The binder covers a surface of HepA from Rhodobacterales that is built largely from β-strands, where leucine, isoleucine and valine side chains lie among charged residues. The binder itself is a 65-residue minibinder with one strand followed by four helices.

Target sequence: MTEPDLRARLTLLPQRTALVAGSIRKNLALSRDDLDDTEAWAALQAAALDGVIRAKGGLDAPLGEAGAGLSGGEARRLALARALLRRPRVLLLDEPTEGLDPVTAARALHGIRAYLPDAAILTTSHRSAELGWADRVILLT

Starting binder sequence: QEVERLPFVNLKRLREGIAEQFKDPRIVALWLDSLSDESRRRVREHFSSPSGEELAAAILRALDQ

Co-folded model of the target and the binder:
Amino acid sequence: MTEPDLRARLTLLPQRTALVAGSIRKNLALSRDDLDDTEAWAALQAAALDGVIRAKGGLDAPLGEAGAGLSGGEARRLALARALLRRPRVLLLDEPTEGLDPVTAARALHGIRAYLPDAAILTTSHRSAELGWADRVILLT
Amino acid sequence: QEVERLPFVNLKRLREGIAEQFKDPRIVALWLDSLSDESRRRVREHFSSPSGEELAAAILRALDQ
Repeated sequence: MTEPDLRARLTLLPQRTALVAGSIRKNLALSRDDLDDTEAWAALQAAALDGVIRAKGGLDAPLGEAGAGLSGGEARRLALARALLRRPRVLLLDEPTEGLDPVTAARALHGIRAYLPDAAILTTSHRSAELGWADRVILLT
Repeated sequence: QEVERLPFVNLKRLREGIAEQFKDPRIVALWLDSLSDESRRRVREHFSSPSGEELAAAILRALDQ
């Protein structure tokens, strides 16, 4: 697989996210040229963030630099929703549910799997309740 | 209670097995570079490997079981 092929099919979600000032819509649109509202809300729902964004006034709700206006966990889930919109074949995550309550964490993991049923996904986690989500697990000591 | 605090690496594979993409250690190496310092340290310590490519290969061998 060549380097351009790898970049086209791979998405990383690092622990620190690069959100831009503007709006929720602007950030999601970085992944898609022709983003419509249905796709935007589906990605937010898959990241378990749709309720938060509705409460803030919807897709046109303002967002400051580096995600100011969202909690750290909310900012990461917005970045996750943006990553999902790229529809990658490989998704690389670092602690995707960190800072989430167990119910929201379960929703996000379920949402990722449902949104990308054919993607290969590699993650880290500290939550034993998430072991059943993965097909293969390495416990670090 | 102790189990909830244990760090781990996990893989959600395609339906039929380990995805062909993960057989390329460059993908795992990119992921390692994206980890927080704490996560990367724990992974490196577990495998006792200083090299990004060697560490990536070790992770892939462990996941391919």

At the outset, the binder's strand rests F8 on target I138 and L11 on target R136. Its second helix sets W31 against target L92 and L122, while binder S36 and S39 hydrogen-bond to target D94. All structures and binding changes here are computed predictions, not measurements.

## Candidate 1: L14, V43, A62

The predicted consequence of L14→Y, V43→K and A62→L for complex formation is a loss. In the starting binder, loop residue L14 lies against target D118 and A119, A62 meets target I138, and V43 grazes target L140. Larger loop side chains may crowd the interface, but the variant has no reliable pose to confirm this.

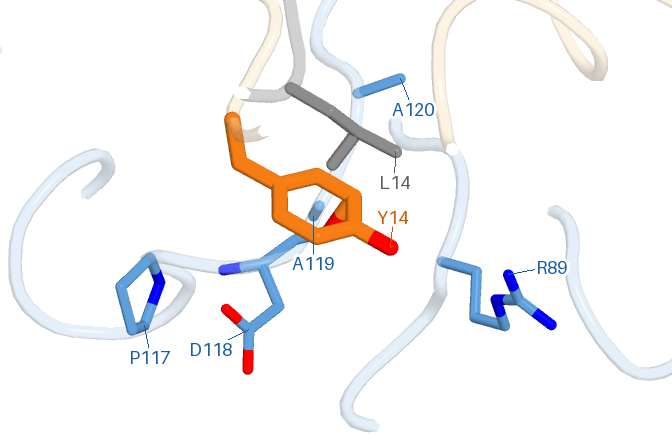
Binder L14→Y, with the old side chain in gray, the new one in orange, and target R89, D118 and A119 among the residues in blue. These views use one predicted model apiece and draw its polar contacts as dashes; the description keeps to bonds found in a majority of the models.

## Candidate 2: K12, I27, A62

For binding, K12→I, I27→K and A62→M are predicted to be detrimental. Binder I27, in helix 2, nestles among target L6, L10 and L92, where a lysine's charge would probably be poorly accommodated. Binder K12 only brushes target D135, and A62 again grows beside target I138. The new contacts are uncertain.

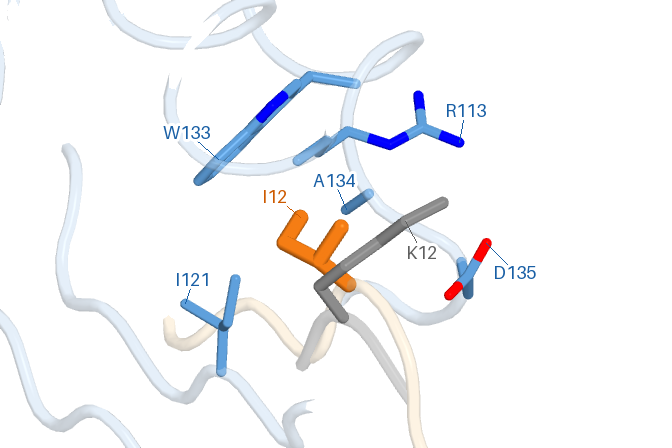
Binder K12→I near target R113, I121, W133 and D135.

## Candidate 3: V3, R42, F47

The computed affinity of the V3→L, R42→E and F47→V variant comes out behind the starting design. Binder V3 and R42 contribute little contact, whereas F47 leans on target I138. Valine may be too short to replace that ring, though the variant cannot be placed with confidence.

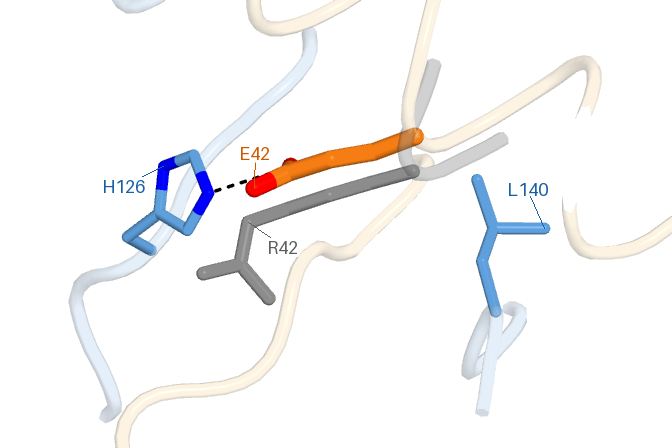
Binder R42→E near target H126 and L140.

## Candidate 4: L6, L11, W31

Once L6→F, L11→T and W31→F are made, the modelled interaction is undermined, and no dependable pose emerges. Besides packing, binder W31 hydrogen-bonds to the backbone of target L93, which a phenylalanine side chain cannot do. Threonine also offers target R136 less nonpolar surface than binder L11 does. Binder L6 has only marginal contacts to lose.

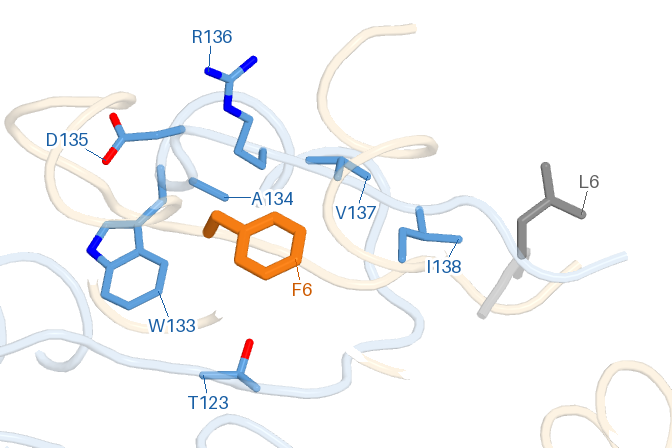
Binder L6→F, laid onto the earlier pose, near target T123, W133 and V137.

## Candidate 5: E4, W31, L35

Together, E4→R, W31→F and L35→D bring a predicted loss in complex formation. Binder E4 hardly reaches target H126, but L35 sits on target D94, so an aspartate there could repel it. The tryptophan is also missing again. Both explanations are inferences without a trustworthy pose, and the starting design remains the current lead.

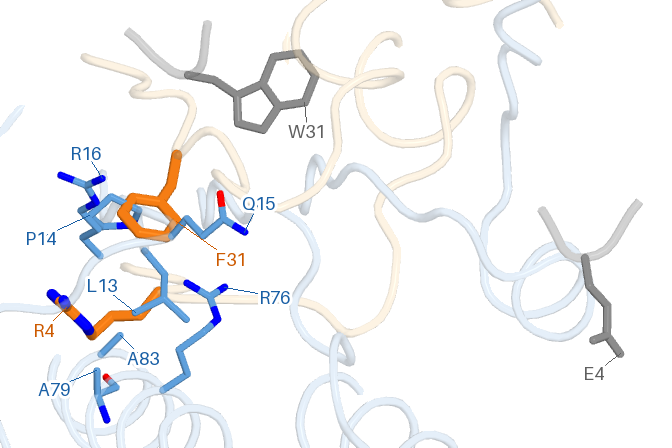
Binder W31→F and E4→R, laid onto the earlier pose, with target L13, P14, Q15 and R76.

## Candidate 6: N10, G17, L63

For binding, N10→V, G17→E and L63→P are predicted to be strongly beneficial. Binder G17, in helix 1, has no steady contact, whereas glutamate forms a salt bridge with target R89 and lies against target V90. Binder position 10 touches the target lightly before and after, though valine generally suits a strand better than asparagine. Proline gives up binder L63's packing on target R136 and I138.

Elsewhere, binder P7 gains target L131, binder L11 gains target R113 and I121, and binder F47 leaves target I138. The salt bridge and a better-seated strand may both help, but no edit is tested alone. All three carry forward in the current lead.

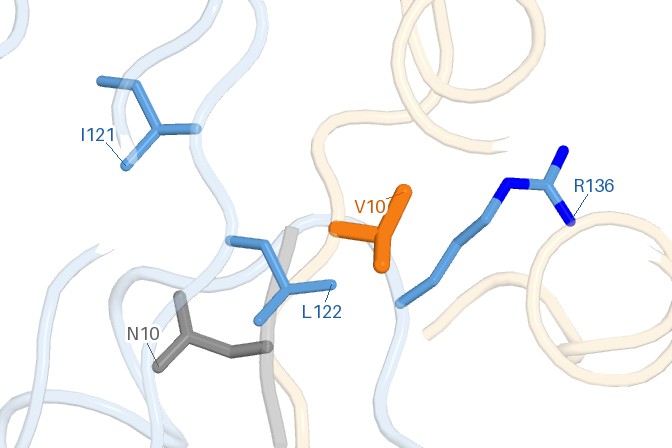
Binder N10→V near target I121, L122 and R136, with the old binder laid onto the new pose.

## Candidate 7: V9, S39, Q65

With V9→K, S39→H and Q65→N, expected affinity comes out far behind the current lead. Binder V9 packs against target T123, W133 and A134, an unpromising place for a charge. Histidine may not reproduce binder S39's hydrogen bond to target D94, and asparagine shortens a residue that reaches the backbone of target L131 and A134. The new arrangement is unresolved.

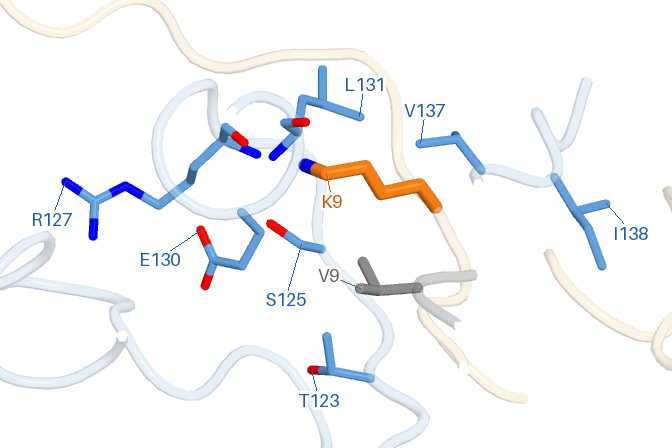
Binder V9→K, laid onto the earlier pose, near target T123, E130 and L131.

## Candidate 8: L11, E17, S34

Once L11→N, E17→Q and S34→I are made, the predicted interaction is severely undermined. Binder L11 turns polar where it meets target R113 and I121, and E17 loses the charge that pairs with target R89. Binder S34, beside target L12 and Q15, becomes bulkier. Any of these could explain why no clear pose forms.

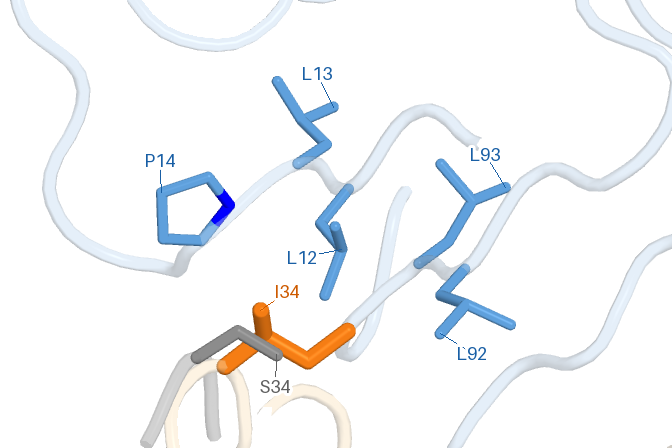
Binder S34→I near target L12, P14 and L92.

## Candidate 9: R5, L14, Q65

The computed consequence of R5→A, L14→S and Q65→N for complex formation is a gain. Binder position 5 stays peripheral, and serine gives up most of L14's contact with target D118 to A120. Binder N65 keeps glutamine's hydrogen bonds to target L131, A134 and D135, while its packing moves from target D135 to R136.

The strand also settles differently: binder P7 and F8 gain backbone hydrogen bonds to target L140 and S125, respectively, as binder L6 and P7 lose some packing. This main-chain pairing plausibly outweighs the lost contacts. All three edits join the current lead.

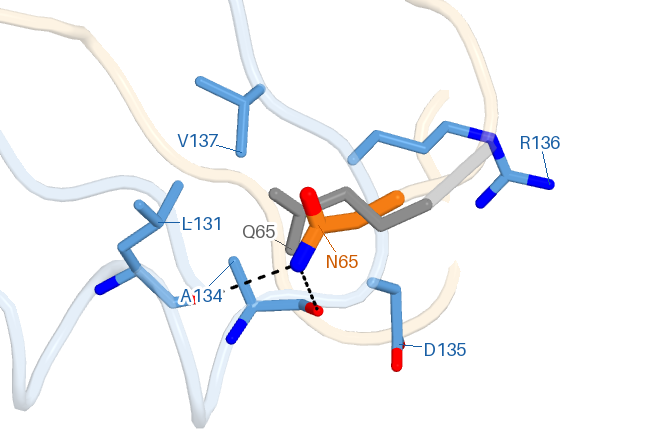
Binder Q65→N near target L131, A134, D135 and R136.

## Candidate 10: V3, E4, P7

For binding, V3→P, E4→Y and P7→V are predicted to be about neutral. Binder position 3 stays marginal, but Y4 gains a hydrogen bond to target E95, and V7 settles against target T123 and L131. The pairing slips by three residues: binder Y4 replaces P7 opposite target L140, and binder A5 replaces F8 opposite target S125. Gains and losses appear to cancel, and the edits are not kept.

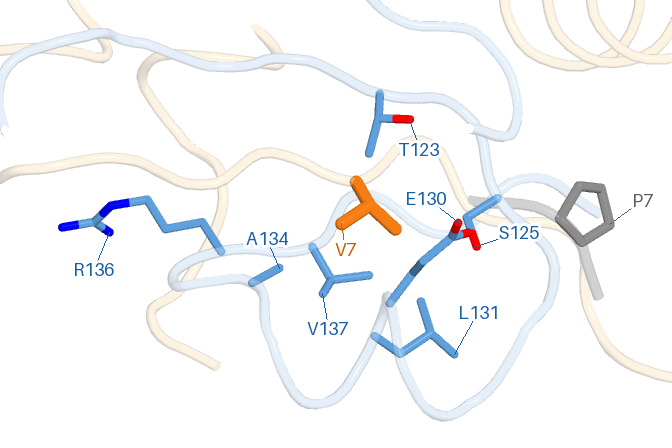
Binder P7→V near target T123, S125 and L131, with the old binder laid onto the new pose.

## Candidate 11: E2, V9, I59

The modelled affinity of the E2→P, V9→K and I59→F variant falls far behind the current lead. In that lead, binder V9 touches target L122 and L140 and pairs with the backbone of target I138. In the shifted pose, lysine instead lies by target R113, where like charges probably repel. Binder F59 adds contact with target I138, and binder position 2 stays off the interface.

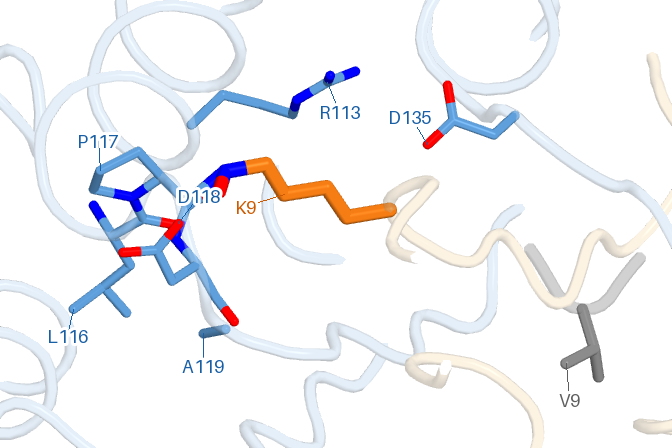
Binder V9→K near target R113, D118 and D135, with the old binder laid onto the new pose.

## Candidate 12: R26, L30, A62

Once R26→K, L30→F and A62→I are made, the computed interaction is greatly weakened, leaving no credible pose. Binder R26 has no lasting contact, but L30 meets target L12, and A62 fits against target R136 and I138. Both replacements are nonpolar, so size or shape is the likelier problem.

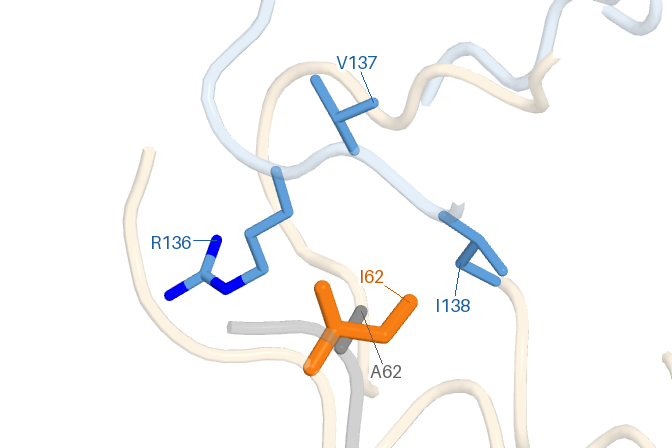
Binder A62→I near target R136, V137 and I138.

## Candidate 13: R13, E17, A62

Combining R13→P, E17→A and A62→F gives a large predicted loss in complex formation. The binder gives up the charges that pair with target D118 and R89, and proline lacks the backbone NH with which R13 bonds to target D135. A ring at binder position 62 may add crowding, although the variant's placement is uncertain.

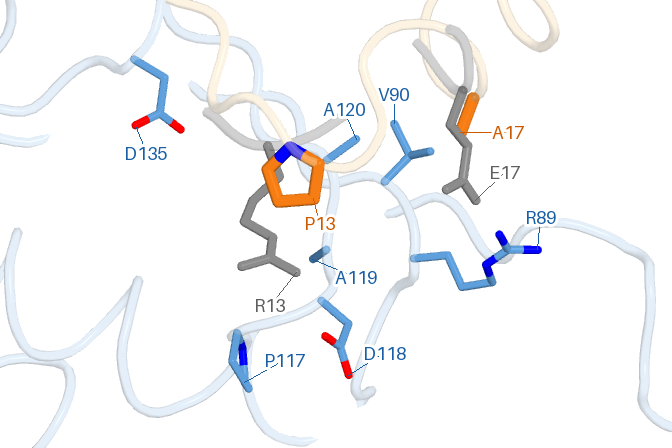
Binder R13→P and E17→A near target R89, D118 and D135.

## Candidate 14: W31, D64, N65

For binding, W31→K, D64→T and N65→H are expected to be highly detrimental. Lysine puts a charge where binder W31 covers target L92 and L122, and threonine cannot keep binder D64's salt bridge with target R136. Histidine may disturb binder N65's hydrogen bonds. With no reliable pose, these remain inferences from the old contacts.

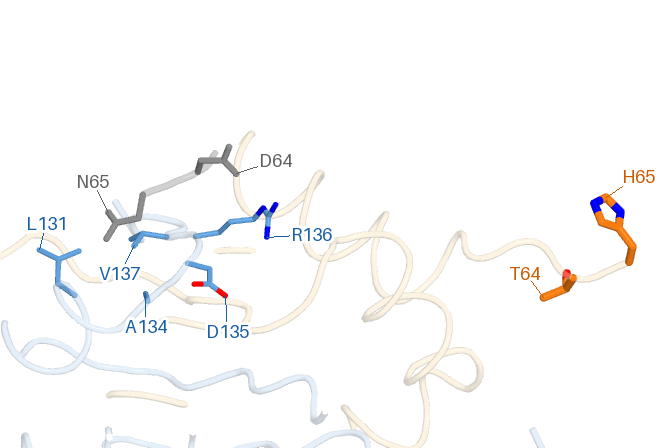
Binder N65→H and D64→T, laid onto the earlier pose, near target L131, D135 and R136.

## Candidate 15: V10, L11, R15

With V10→E, L11→R and R15→K, predicted affinity comes out far behind the current lead. Binder V10 and L11 pair with the target backbone while packing on target W133 and L122, respectively. After the pose shifts, binder E10 forms a salt bridge with target R136 and binder R11 reaches target P117, apparently poor compensation for the lost pairing. Binder position 15 stays positive beside target R136.

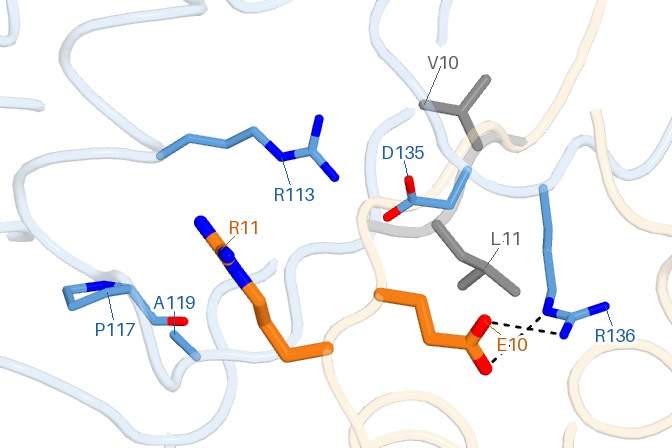
Binder V10→E and L11→R near target P117, D135 and R136, with the old binder laid onto the new pose.

## Candidate 16: L11, L30, N65

Once L11→R, L30→F and N65→V are made, the modelled interaction is badly undermined. Binder L11 again becomes charged at its contact with target L122, and L30 grows beside target L12. Valine removes binder N65's amide near the backbone of target L131 and A134. Each could contribute, but the new contacts cannot be established.

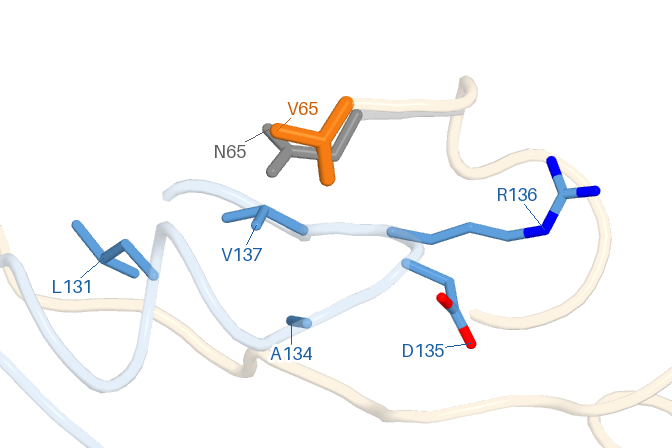
Binder N65→V near target L131, A134 and V137.

## Candidate 17: E17, L30, S36

The expected consequence of E17→Q, L30→W and S36→D for complex formation is a large loss, with no settled pose. Glutamine cannot form binder E17's salt bridge with target R89, and tryptophan may crowd target L12. Binder S36 bonds through its backbone to target D94, so aspartate would probably bring two negative charges together.

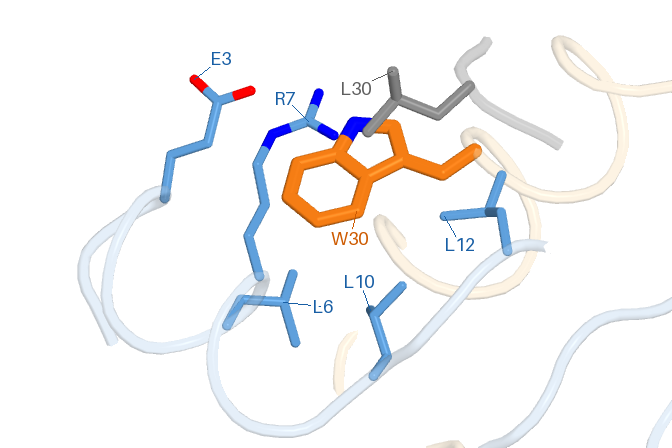
Binder L30→W near target L6, L10 and L12.

## Candidate 18: F8, R13, I59

For binding, F8→M, R13→E and I59→Y are predicted to be beneficial. Binder M8 keeps the backbone bond to target S125 and most of phenylalanine's packing, exchanging target H126 for E130. Binder Y59, in helix 4, retains target L122 and adds I138.

Binder E13 keeps its backbone bond to target D135, but sits near that like charge and loses the salt bridge with target D118. Improved packing may outweigh this cost, though the contacts do not single out a cause. All three edits enter the current lead.

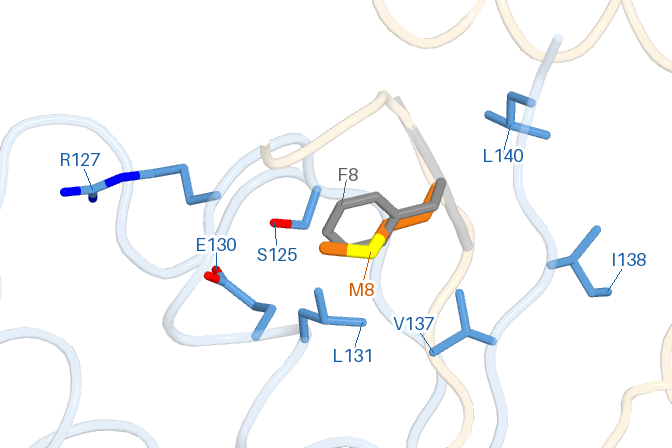
Binder F8→M near target S125, E130, L131 and V137.

## Candidate 19: V3, E4, P7

The computed affinity of the V3→P, E4→Y and P7→V variant comes out far behind the current lead. As in candidate 10, binder P3 stays peripheral, Y4 engages target E95 and L140, and V7 pairs with target T123. The slip pulls binder M8 off target S125 and E130. These edits are about neutral in the earlier background, and the contacts do not clearly explain the difference.

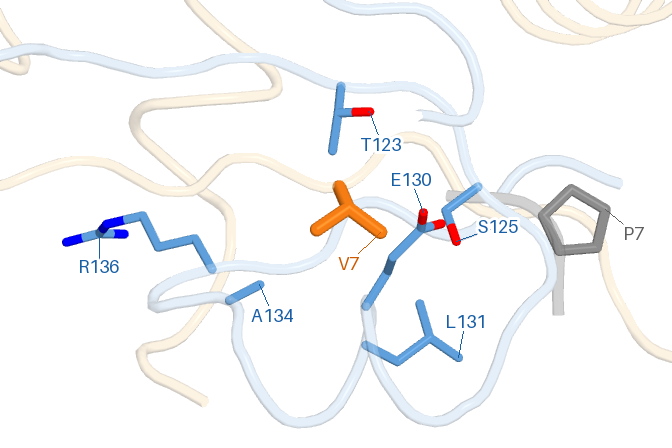
Binder P7→V near target T123, L131 and A134, with the old binder laid onto the new pose.

## What the target wants from a binder

The best design overall is candidate 18, predicted to bind far better than the start. It carries R5→A, F8→M, N10→V, R13→E, L14→S, G17→E, I59→Y, L63→P and Q65→N.

Final binder sequence: QEVEALPMVVLKESREEIAEQFKDPRIVALWLDSLSDESRRRVREHFSSPSGEELAAAYLRAPDN

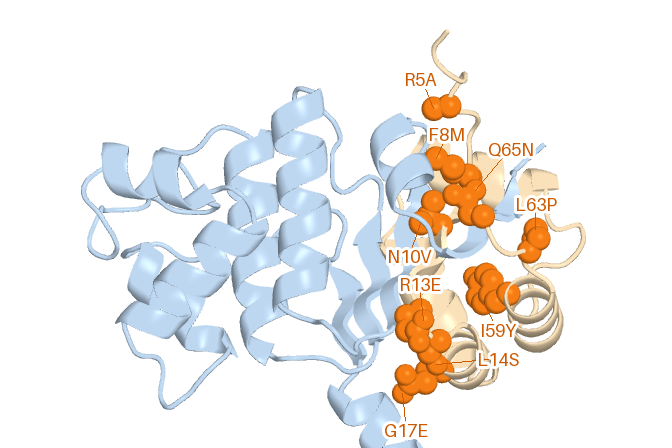
The whole final complex, with the target in pale blue, the binder in pale orange and side chains that differ from the start as orange spheres.

The predictions favor a binder whose residues 7 to 12 pair by backbone hydrogen bonds with two target segments, I121 to S125 and D135 to L140. Nonpolar side chains at binder positions 8 to 11 suit this seat. Binder I18, F22, W31 and Y59 cover the hydrophobic patch around target L122, with tryptophan preferred at position 31.

Around that core, the predictions favor matched polar groups: binder E17 opposite target R89, binder D64 opposite target R136, small neutral S36 and S39 by target D94, and an amide at binder position 65 near the backbone of target L131.

They disfavor charges at binder positions 9 to 11, 27 and 31, acids beside target D94, loss of the acid at binder position 17, and extra bulk at binder positions 30 and 62. Because every edit comes in a group, these preferences are inferences, best supported where they recur, as at binder positions 9, 11, 17, 30, 31 and 62.